# Design review: a nanobody against a Lactobacillales universal stress protein

The site on this target poses a mixed chemical problem. One side is a helix with acidic residues, small alanines and a lysine close together; the other is a strand with greasy and polar side chains, bordered by glutamines and a tyrosine. A binder has to answer charge, fill shallow greasy ground and satisfy polar groups, all in one footprint. The target is the universal stress protein from Lactobacillales, possibly a single domain of it.

No binding was measured for this review: the structures and the outcomes alike are computed predictions.

Target sequence: MQHYQKILIAVDGSDQAEKAFKKAANVALRNKATLYIAHIIDMRAFQSVTSFDDEMADRATAVAKNTLTDYENYAKKLGVEDIQTVIEYGAPKTLIAKQLPTQYGIDLVMMGATGLNAVERLLIGSVSEYVIRHAPCDVLVVRTDLDNTTPSA

Starting nanobody sequence: QVQLVESGGGLVQAGGSLRLSCAASGLKFDFYAVGWFRQAPGKEREFVAAIGISDNTYYADSVKGRFTISRDNSKNTQYLQMNSLKPEDTAVYYCAAGRRVGPDIPENYDYWGQGTQVTVSS

Computed backbone of the complex, before any changes:
Amino acid sequence: MQHYQKILIAVDGSDQAEKAFKKAANVALRNKATLYIAHIIDMRAFQSVTSFDDEMADRATAVAKNTLTDYENYAKKLGVEDIQTVIEYGAPKTLIAKQLPTQYGIDLVMMGATGLNAVERLLIGSVSEYVIRHAPCDVLVVRTDLDNTTPSA
Amino acid sequence: QVQLVESGGGLVQAGGSLRLSCAASGLKFDFYAVGWFRQAPGKEREFVAAIGISDNTYYADSVKGRFTISRDNSKNTQYLQMNSLKPEDTAVYYCAAGRRVGPDIPENYDYWGQGTQVTVSS
Repeated sequence: MQHYQKILIAVDGSDQAEKAFKKAANVALRNKATLYIAHIIDMRAFQSVTSFDDEMADRATAVAKNTLTDYENYAKKLGVEDIQTVIEYGAPKTLIAKQLPTQYGIDLVMMGATGLNAVERLLIGSVSEYVIRHAPCDVLVVRTDLDNTTPSA
Repeated sequence: QVQLVESGGGLVQAGGSLRLSCAASGLKFDFYAVGWFRQAPGKEREFVAAIGISDNTYYADSVKGRFTISRDNSKNTQYLQMNSLKPEDTAVYYCAAGRRVGPDIPENYDYWGQGTQVTVSS
């Protein structure tokens, strides 16, 4: 069985992202890997407003920082020793599939069956499909559809 | 009106240390990736170090282990601690801030300082 050293998980605060993240944290713990927890801010949402874009970008960054703090604390409590949080502006598909894996030397990308938009368990989100097709490393897609109906602990 | 102002440059003997500072006004560093680049006379501007929005650090191979980038967001200031300096480190050092991916790509930085001279004598 291959040992992974650098695992990437992208998160957005959704229930699906949280479930995929928890599995990624356990995989990182088992492999004694560095866990990269990334939140991607899509710049296309800000390009139509010039000066307002900077204020919206700052607020989006603040939300991302708070979200990543929660995930980081969970991974620390679980016992993951090496955690890196990442905030990046850009297109989620290309960042997760190409730029972040190359930049950090990621050898496993983990993601849920659904992305930011919840879809039924039989559908793969467009980000997940793109990452599977283009990532330069192993990709593990976490099935989150069974947990969507279960009350959280 | 964003302004980045570098300080802390100067003349130092090989093996010595310097600490560069970059103070910002008109933006908050905690919402930007911040980087250092350097340019020696007759050479292209080269990447030195960067610190991302979430405090991930990046270093050029030539400075790994000798240089440390950091920031103090409460002072809206970033720092480059330069240890074990070599004559090859002689250059003008520029502070930069941006949001885009690729910490070693100058075009991804929207704001630049005026530069501070570092000279390392042997």

Numbering runs sequentially along each chain as shown. In the starting model, the binder's CDR1 residue F31 lay against the target's D58, T61 and A62, while the backbone of D30 hydrogen-bonded to K65. In CDR2, I53 covered I87 and Y89, S54 and N56 hydrogen-bonded along the strand, and Y58 met Q103 and Y104. In CDR3, R99 formed salt bridges with D54 and D58, and V101 sat against E88, L95 and Q99. This design was the first reference.

## Trial 1: D30L/Y32W

The D30L/Y32W variant was evaluated and was predicted to bind about as strongly as the reference, which stayed in place. Both substitutions are in CDR1. The backbone hydrogen bond from D30 to the target's K65 gave way to side-chain contact from L30, and Y32, which had only grazed D54 and D58, became a tryptophan resting on D54. Elsewhere, N56 lost its hydrogen bond to Q84 and Y58 its contact with Y104. The gains and losses may have roughly cancelled.

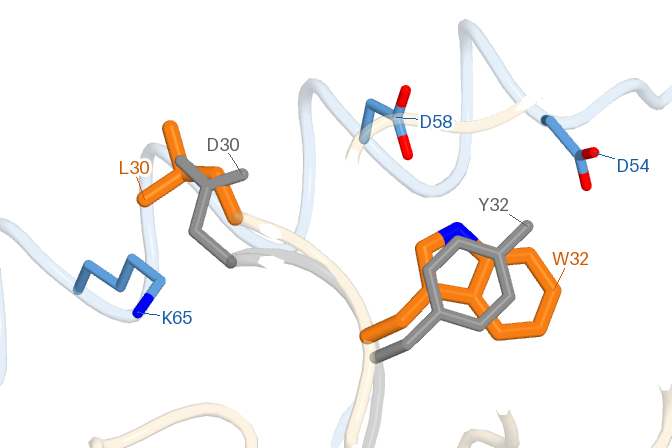
Close-up of D30L/Y32W near target residues D54, D58 and K65, with the old side chains gray, the new ones orange and the target's residues blue. Only one of the repeated predictions is pictured each time, with dashes for its possible hydrogen bonds; the text counts only contacts that most of the models share.

## Trial 2: V101P/P103Y

Modelled in complex with the target, the V101P/P103Y variant was seemingly a stronger binder, and it became the reference. Both positions are in CDR3. V101 had touched E88, L95 and Q99; P101 touched Y89 instead. P103 had made only slight contact with the target's Q103, whereas Y103 lay firmly against it. The larger aromatic surface probably helped, though the pair was not separated. N56 lost its hydrogen bond to Q84.

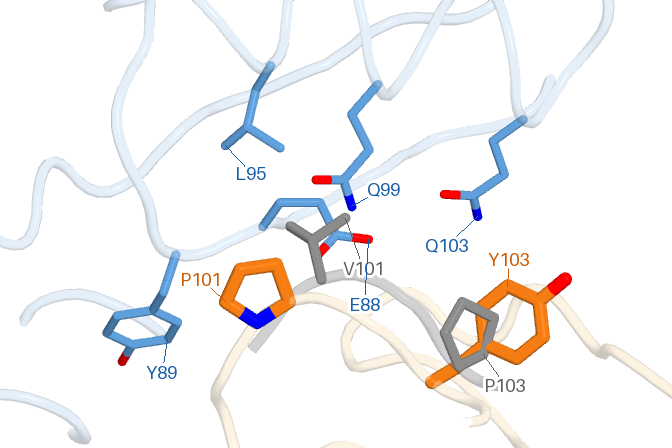
Close-up of V101P/P103Y near target residues E88, Y89, L95, Q99 and Q103.

## Trial 3: F31D/Y103D

Seemingly, the F31D/Y103D variant's affinity for the target was much lower than the reference's, so the reference was kept. F31 had covered D58, T61 and A62, and the binder's Y103 had covered the target's Q103. The model gave no trustworthy placement for the variant, so its new contacts cannot be read. An aspartate at 31 would bring negative charge towards the target's own D58, a likely source of repulsion, but the share owed to each substitution is unknown.

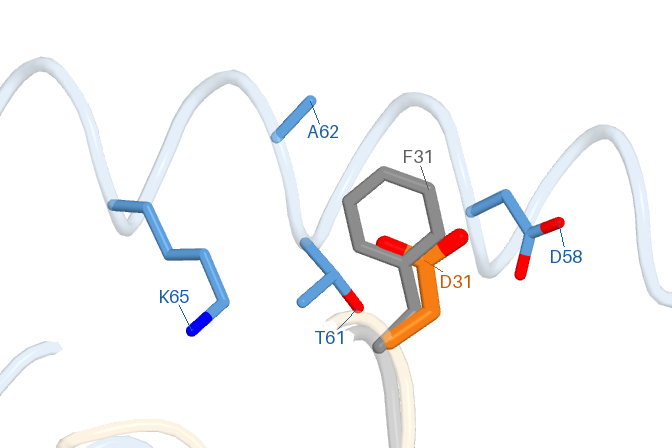
Close-up of F31D, laid onto the earlier design's pose, near target residues D58, T61, A62 and K65.

## Trial 4: F31N/N56T

With F31N/N56T introduced, binding was predicted to weaken greatly, and the reference stood. F31 was again the greasy contact with D58, T61 and A62, while the side chain of N56, in CDR2, hydrogen-bonded to the backbone of T85. Neither replacement could be placed with confidence. Asparagine is smaller and more polar than phenylalanine, so lost greasy contact is a plausible cause, but N56T may have contributed.

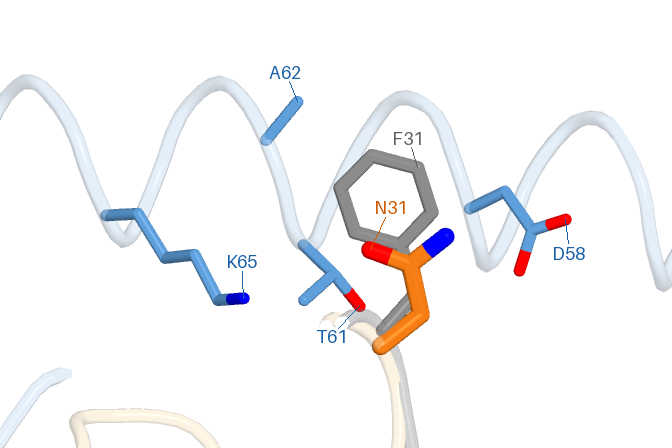
Close-up of F31N near target residues D58, T61, A62 and K65.

## Trial 5: S54A/R99N

S54A/R99N is best thought of as a severe predicted downgrade to binding; the reference did not change. The side chain of S54 had hydrogen-bonded to the backbone of T85 and I87. R99 had done more: salt bridges with D54 and D58, a hydrogen bond to the backbone of D54, and contact with A57 and Y89. The variant found no reliable pose. Asparagine carries no charge to answer the two acids, which probably mattered, although S54A was changed alongside it.

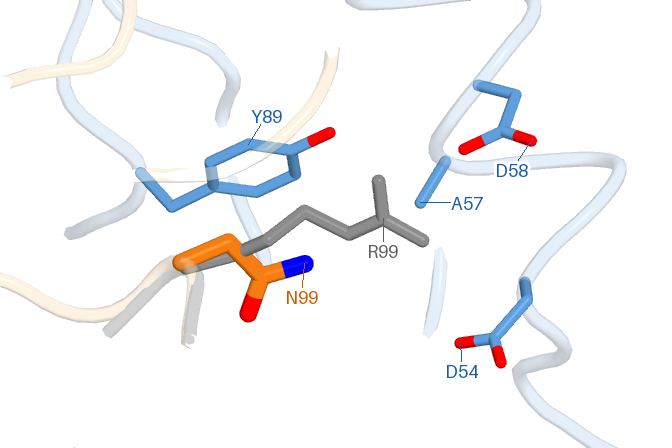
Close-up of R99N, laid onto the earlier design's pose, near target residues D54, A57, D58 and Y89.

## Trial 6: Y32E/Y103H

The Y32E/Y103H variant was evaluated and was predicted to bind far more weakly than the reference, which was retained. Y32 had been only lightly in touch with D54 and D58, and the binder's Y103 had rested on the target's Q103. No dependable arrangement emerged for the variant. A glutamate at 32 would face two target acids, so charge repulsion is a reasonable suspicion; the effect of Y103H cannot be told apart from it.

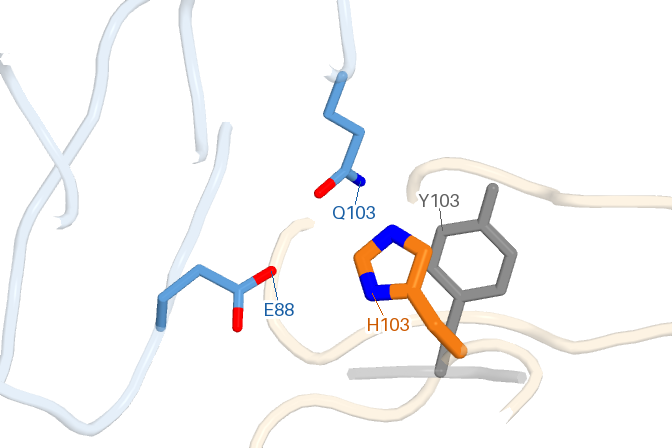
Close-up of Y103H, laid onto the earlier design's pose, near target residues E88 and Q103.

## Trial 7: S54A/Y58F

As modelled with the target, the S54A/Y58F variant was seemingly a stronger binder, and it became the new reference. Both substitutions, in CDR2, removed a hydroxyl group. A54 gave up the hydrogen bonds to the backbone of T85 and I87 but still lay against V86 and I87. F58 gave up a hydrogen bond to Y104, yet touched both Q103 and Y104. Less polar side chains may suit these contacts better, though the pair does not show which substitution helped.

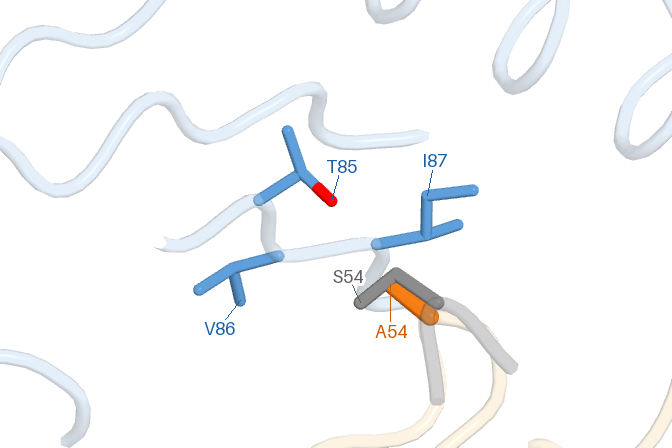
Close-up of S54A near target residues T85, V86 and I87.

## Trial 8: I53T/Y103F

Seemingly, the I53T/Y103F variant's affinity was much lower than the reference's, and the reference remained. I53, in CDR2, had covered I87 and Y89. T53 kept only I87, while its backbone gained a hydrogen bond to K65. F103 still lay against the target's Q103, and F31 picked up contact with K65. Threonine's smaller greasy surface may have cost something at Y89, but these contacts do not account for so large a predicted loss.

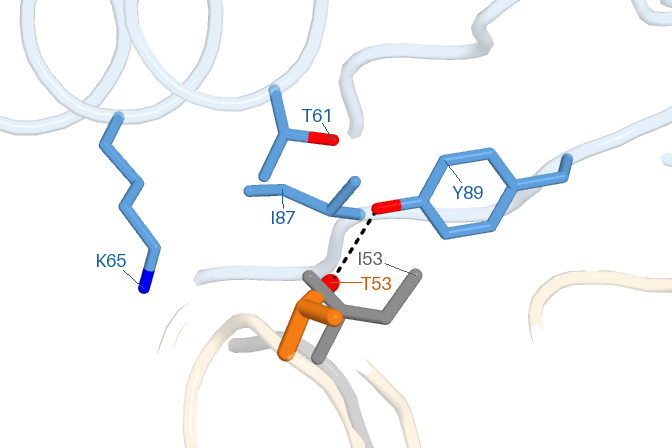
Close-up of I53T near target residues T61, K65, I87 and Y89.

## Trial 9: F31I/R99L

With F31I/R99L in the binder, predicted binding weakened greatly, and the reference was unchanged. F31 had supplied contact with D58, T61 and A62; R99 had supplied the salt bridges with D54 and D58. The variant could not be docked convincingly in the model. Leucine is greasy but uncharged, so it leaves those acids unanswered, a likely part of the loss. What F31I added is unclear.

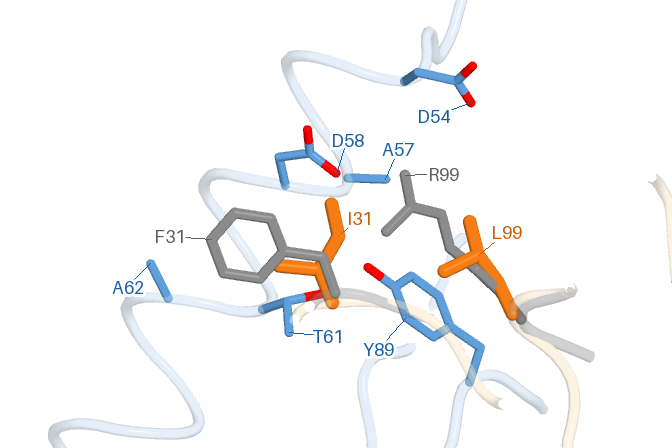
Close-up of F31I/R99L, laid onto the earlier design's pose, near target residues D54, A57, D58, T61, A62 and Y89.

## Trial 10: F31R/R99T

F31R/R99T reads as a plain predicted downgrade to binding, and the reference was kept. The arginine had in effect moved from CDR3 to CDR1: R31 formed salt bridges with D54 and D58 and touched A57, while T99 kept only Y89. The whole pose shifted. K28 gained a salt bridge with D58 and P101 met E88, but D30 came near D58, like charge to like, and lost its salt bridge with K65. Contact between the binder's Y103 and the target's Q103 also went, as did the hydrogen bond from Y111 to D54. Restoring the positive charge from position 31 was apparently not enough to compensate.

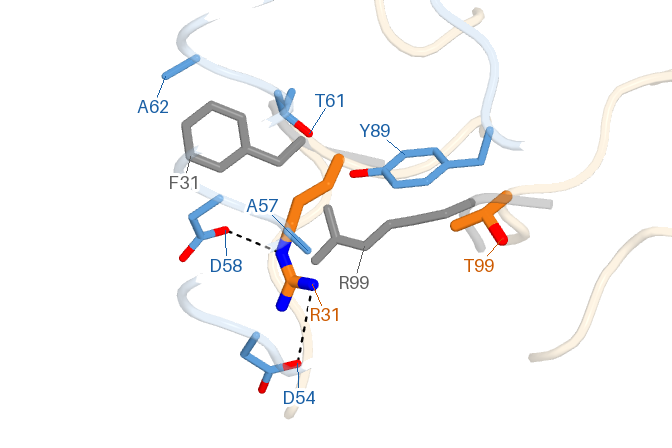
Close-up of F31R/R99T near target residues D54, A57, D58, T61, A62 and Y89.

## Trial 11: F58H

The F58H variant was evaluated alone and was predicted to bind about as strongly as the reference, which was not replaced. F58 had touched Q103 and Y104; H58 kept Y104 only, and Y111 lost its hydrogen bond to D54. Histidine is also aromatic, which may be why it served nearly as well here.

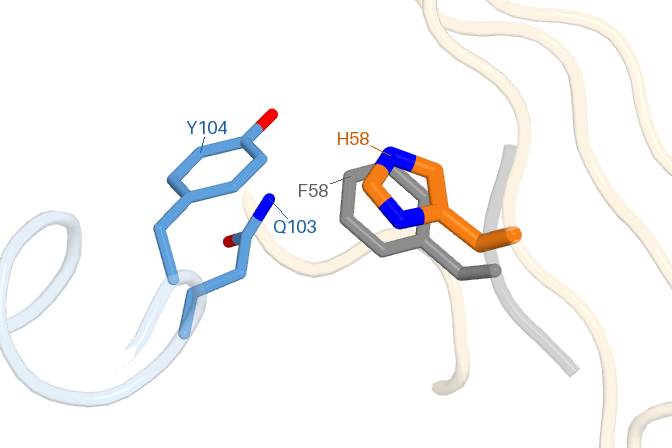
Close-up of F58H near target residues Q103 and Y104.

## Trial 12: D30L/N56F

In the computed complex, the D30L/N56F variant was seemingly a much weaker binder, so the reference held. D30 had both a backbone hydrogen bond and a salt bridge to K65, and the side chain of N56 had hydrogen-bonded to the backbone of T85. No believable pose was obtained. Leucine cannot form the salt bridge and phenylalanine cannot replace the side-chain hydrogen bond; either loss could have contributed.

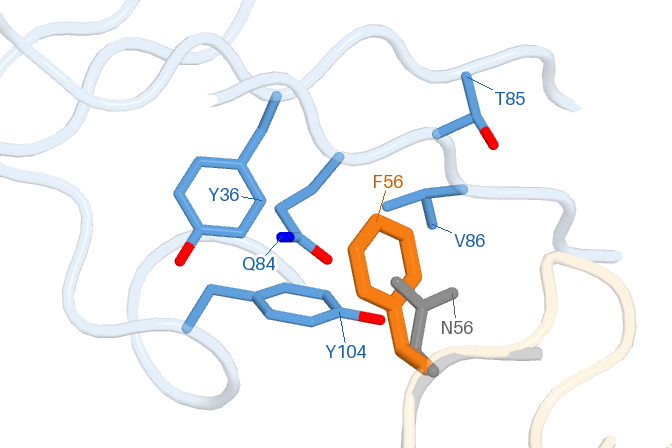
Close-up of N56F, laid onto the earlier design's pose, near target residues Y36, Q84, T85, V86 and Y104.

## Trial 13: Y32W/I53V

Seemingly, the Y32W/I53V variant's affinity for the target was the same as the reference's, and no change was carried forward. Y32 had hydrogen-bonded to D54; W32 rested against it instead. V53 stayed on I87 and Y89, as the isoleucine had. D30 lost its salt bridge with K65. Valine is a slightly smaller greasy side chain, which fits with its being tolerated.

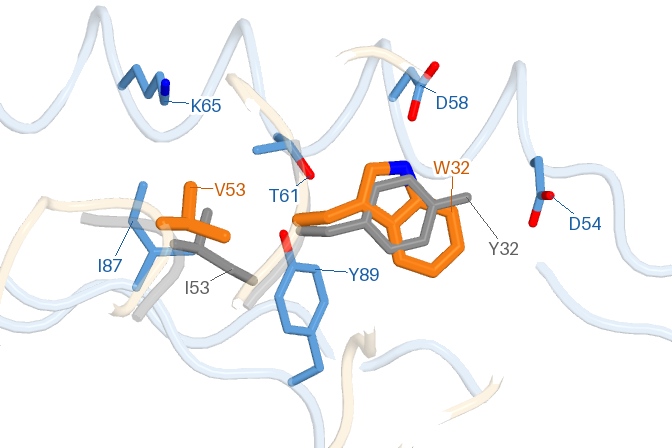
Close-up of Y32W/I53V near target residues D54, D58, T61, K65, I87 and Y89.

## Trial 14: Y32G/Y103G

When Y32G/Y103G was introduced, binding was predicted to weaken greatly, and the reference stayed. Y32 had hydrogen-bonded to D54, and the binder's Y103 had covered the target's Q103. The variant's position on the target was too uncertain to interpret. Glycine has no side chain to make either contact, so the double loss is a natural explanation, with the shares unresolved.

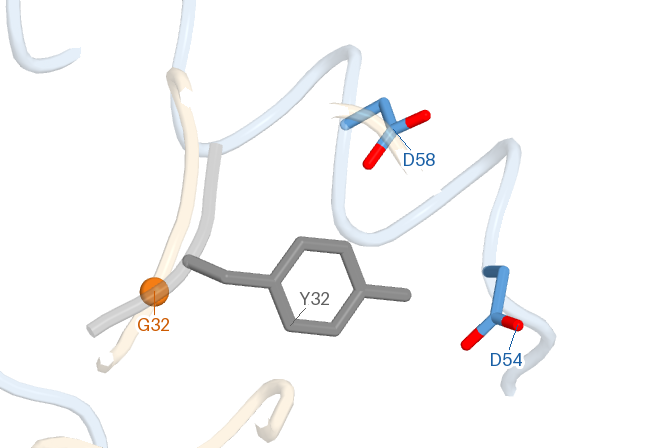
Close-up of Y32G, laid onto the earlier design's pose, near target residues D54 and D58.

## Trial 15: Y103D/Y111T

Y103D/Y111T amounted to a large predicted downgrade to binding, leaving the reference as it was. Both positions are in CDR3. D103 made only fleeting contact with the target's Q103, T111 lost the hydrogen bond to D54 and touched nothing consistently, and D30 lost its salt bridge with K65. Replacing two aromatic side chains with smaller polar ones probably thinned this side of the interface.

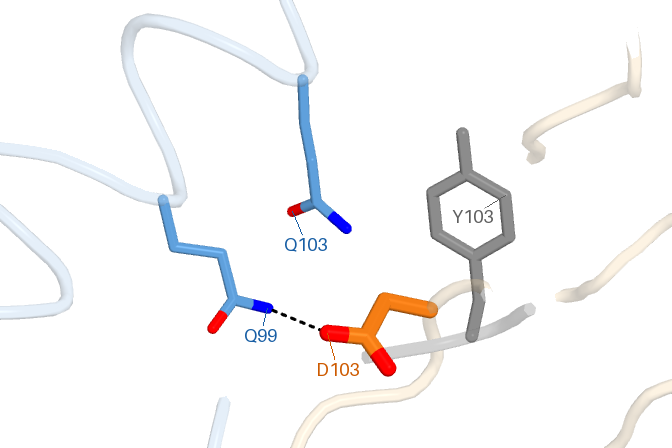
Close-up of Y103D near target residues Q99 and Q103.

## Trial 16: F31V

The F31V variant, evaluated as a single substitution, was predicted to bind more weakly than the reference, which was kept. V31 still met D58 and T61 but no longer reached A62. The binder's Y103 gained a hydrogen bond to E88 while losing its contact with the target's Q103, and D30 lost its salt bridge with K65. The smaller side chain at 31 probably covers too little.

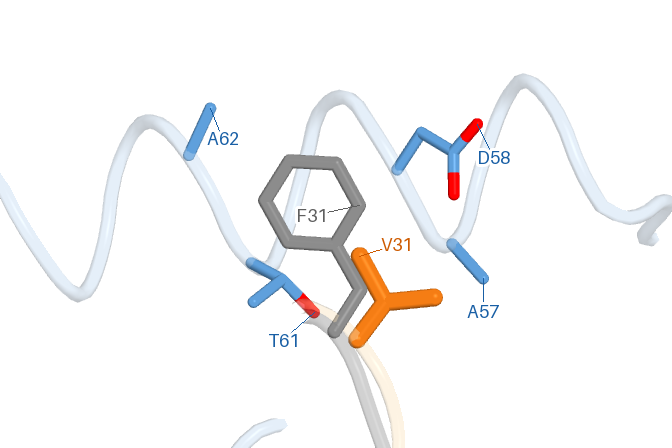
Close-up of F31V near target residues A57, D58, T61 and A62.

## Trial 17: G52L

Modelled on the target, the G52L variant was seemingly a far stronger binder, and it became the reference. G52, in CDR2, had made no lasting contact. L52 brushed E88, Q103 and Y104, and F31 gained contact with K65. The added greasy side chain may help, but such light contacts do not explain the size of the predicted gain.

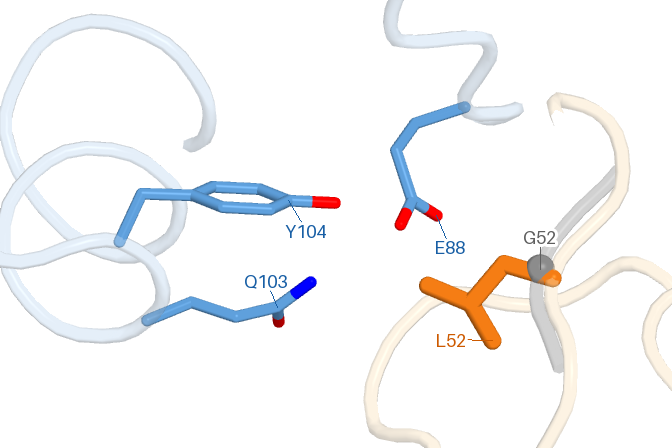
Close-up of G52L near target residues E88, Q103 and Y104.

## The final design

The overall best was the variant from trial 17, which carried G52L, S54A, Y58F, V101P and P103Y relative to the start. It was predicted to bind far more strongly than the starting nanobody, with a confidently modelled interface.

Final nanobody sequence: QVQLVESGGGLVQAGGSLRLSCAASGLKFDFYAVGWFRQAPGKEREFVAAILIADNTFYADSVKGRFTISRDNSKNTQYLQMNSLKPEDTAVYYCAAGRRPGYDIPENYDYWGQGTQVTVSS

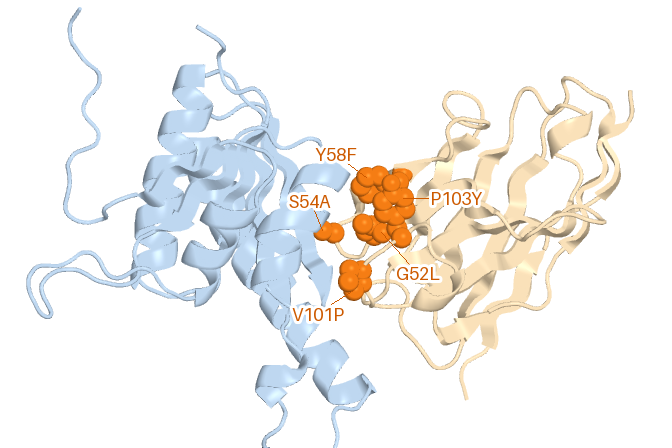
The whole final complex, with the target pale blue, the binder pale orange and the side chains that differ from the start shown as orange spheres.

## What this target wants from a binder

The predictions favor a large aromatic side chain at binder position 31, against D58, T61 and A62. Valine alone was weaker there, and D, N, I and R all appeared in weaker pairs. They also favor arginine at 99, facing D54 and D58: N, L and T each came in a weaker pair, even when another arginine was supplied at 31.

Along the strand, position 53 favors a greasy side chain, isoleucine or valine, over I87 and Y89. Alanine at 54 was acceptable beside F58, and position 58 tolerated phenylalanine or histidine against Y104. Leucine at 52 had the clearest single benefit, for reasons the contacts leave open. Asparagine at 56 is the safer choice, since T and F both came in much weaker pairs.

Tyrosine at 103 looks worth keeping, as does Y111, though no trial isolated either. Position 32 accepted tryptophan in two pairs, while E and G fell in much weaker ones. D30 is less certain: leucine was neutral in one pair and part of a large loss in another.

What to avoid, on these predictions, is added negative charge facing D54 and D58, loss of the arginine at 99, and small or polar replacements for F31.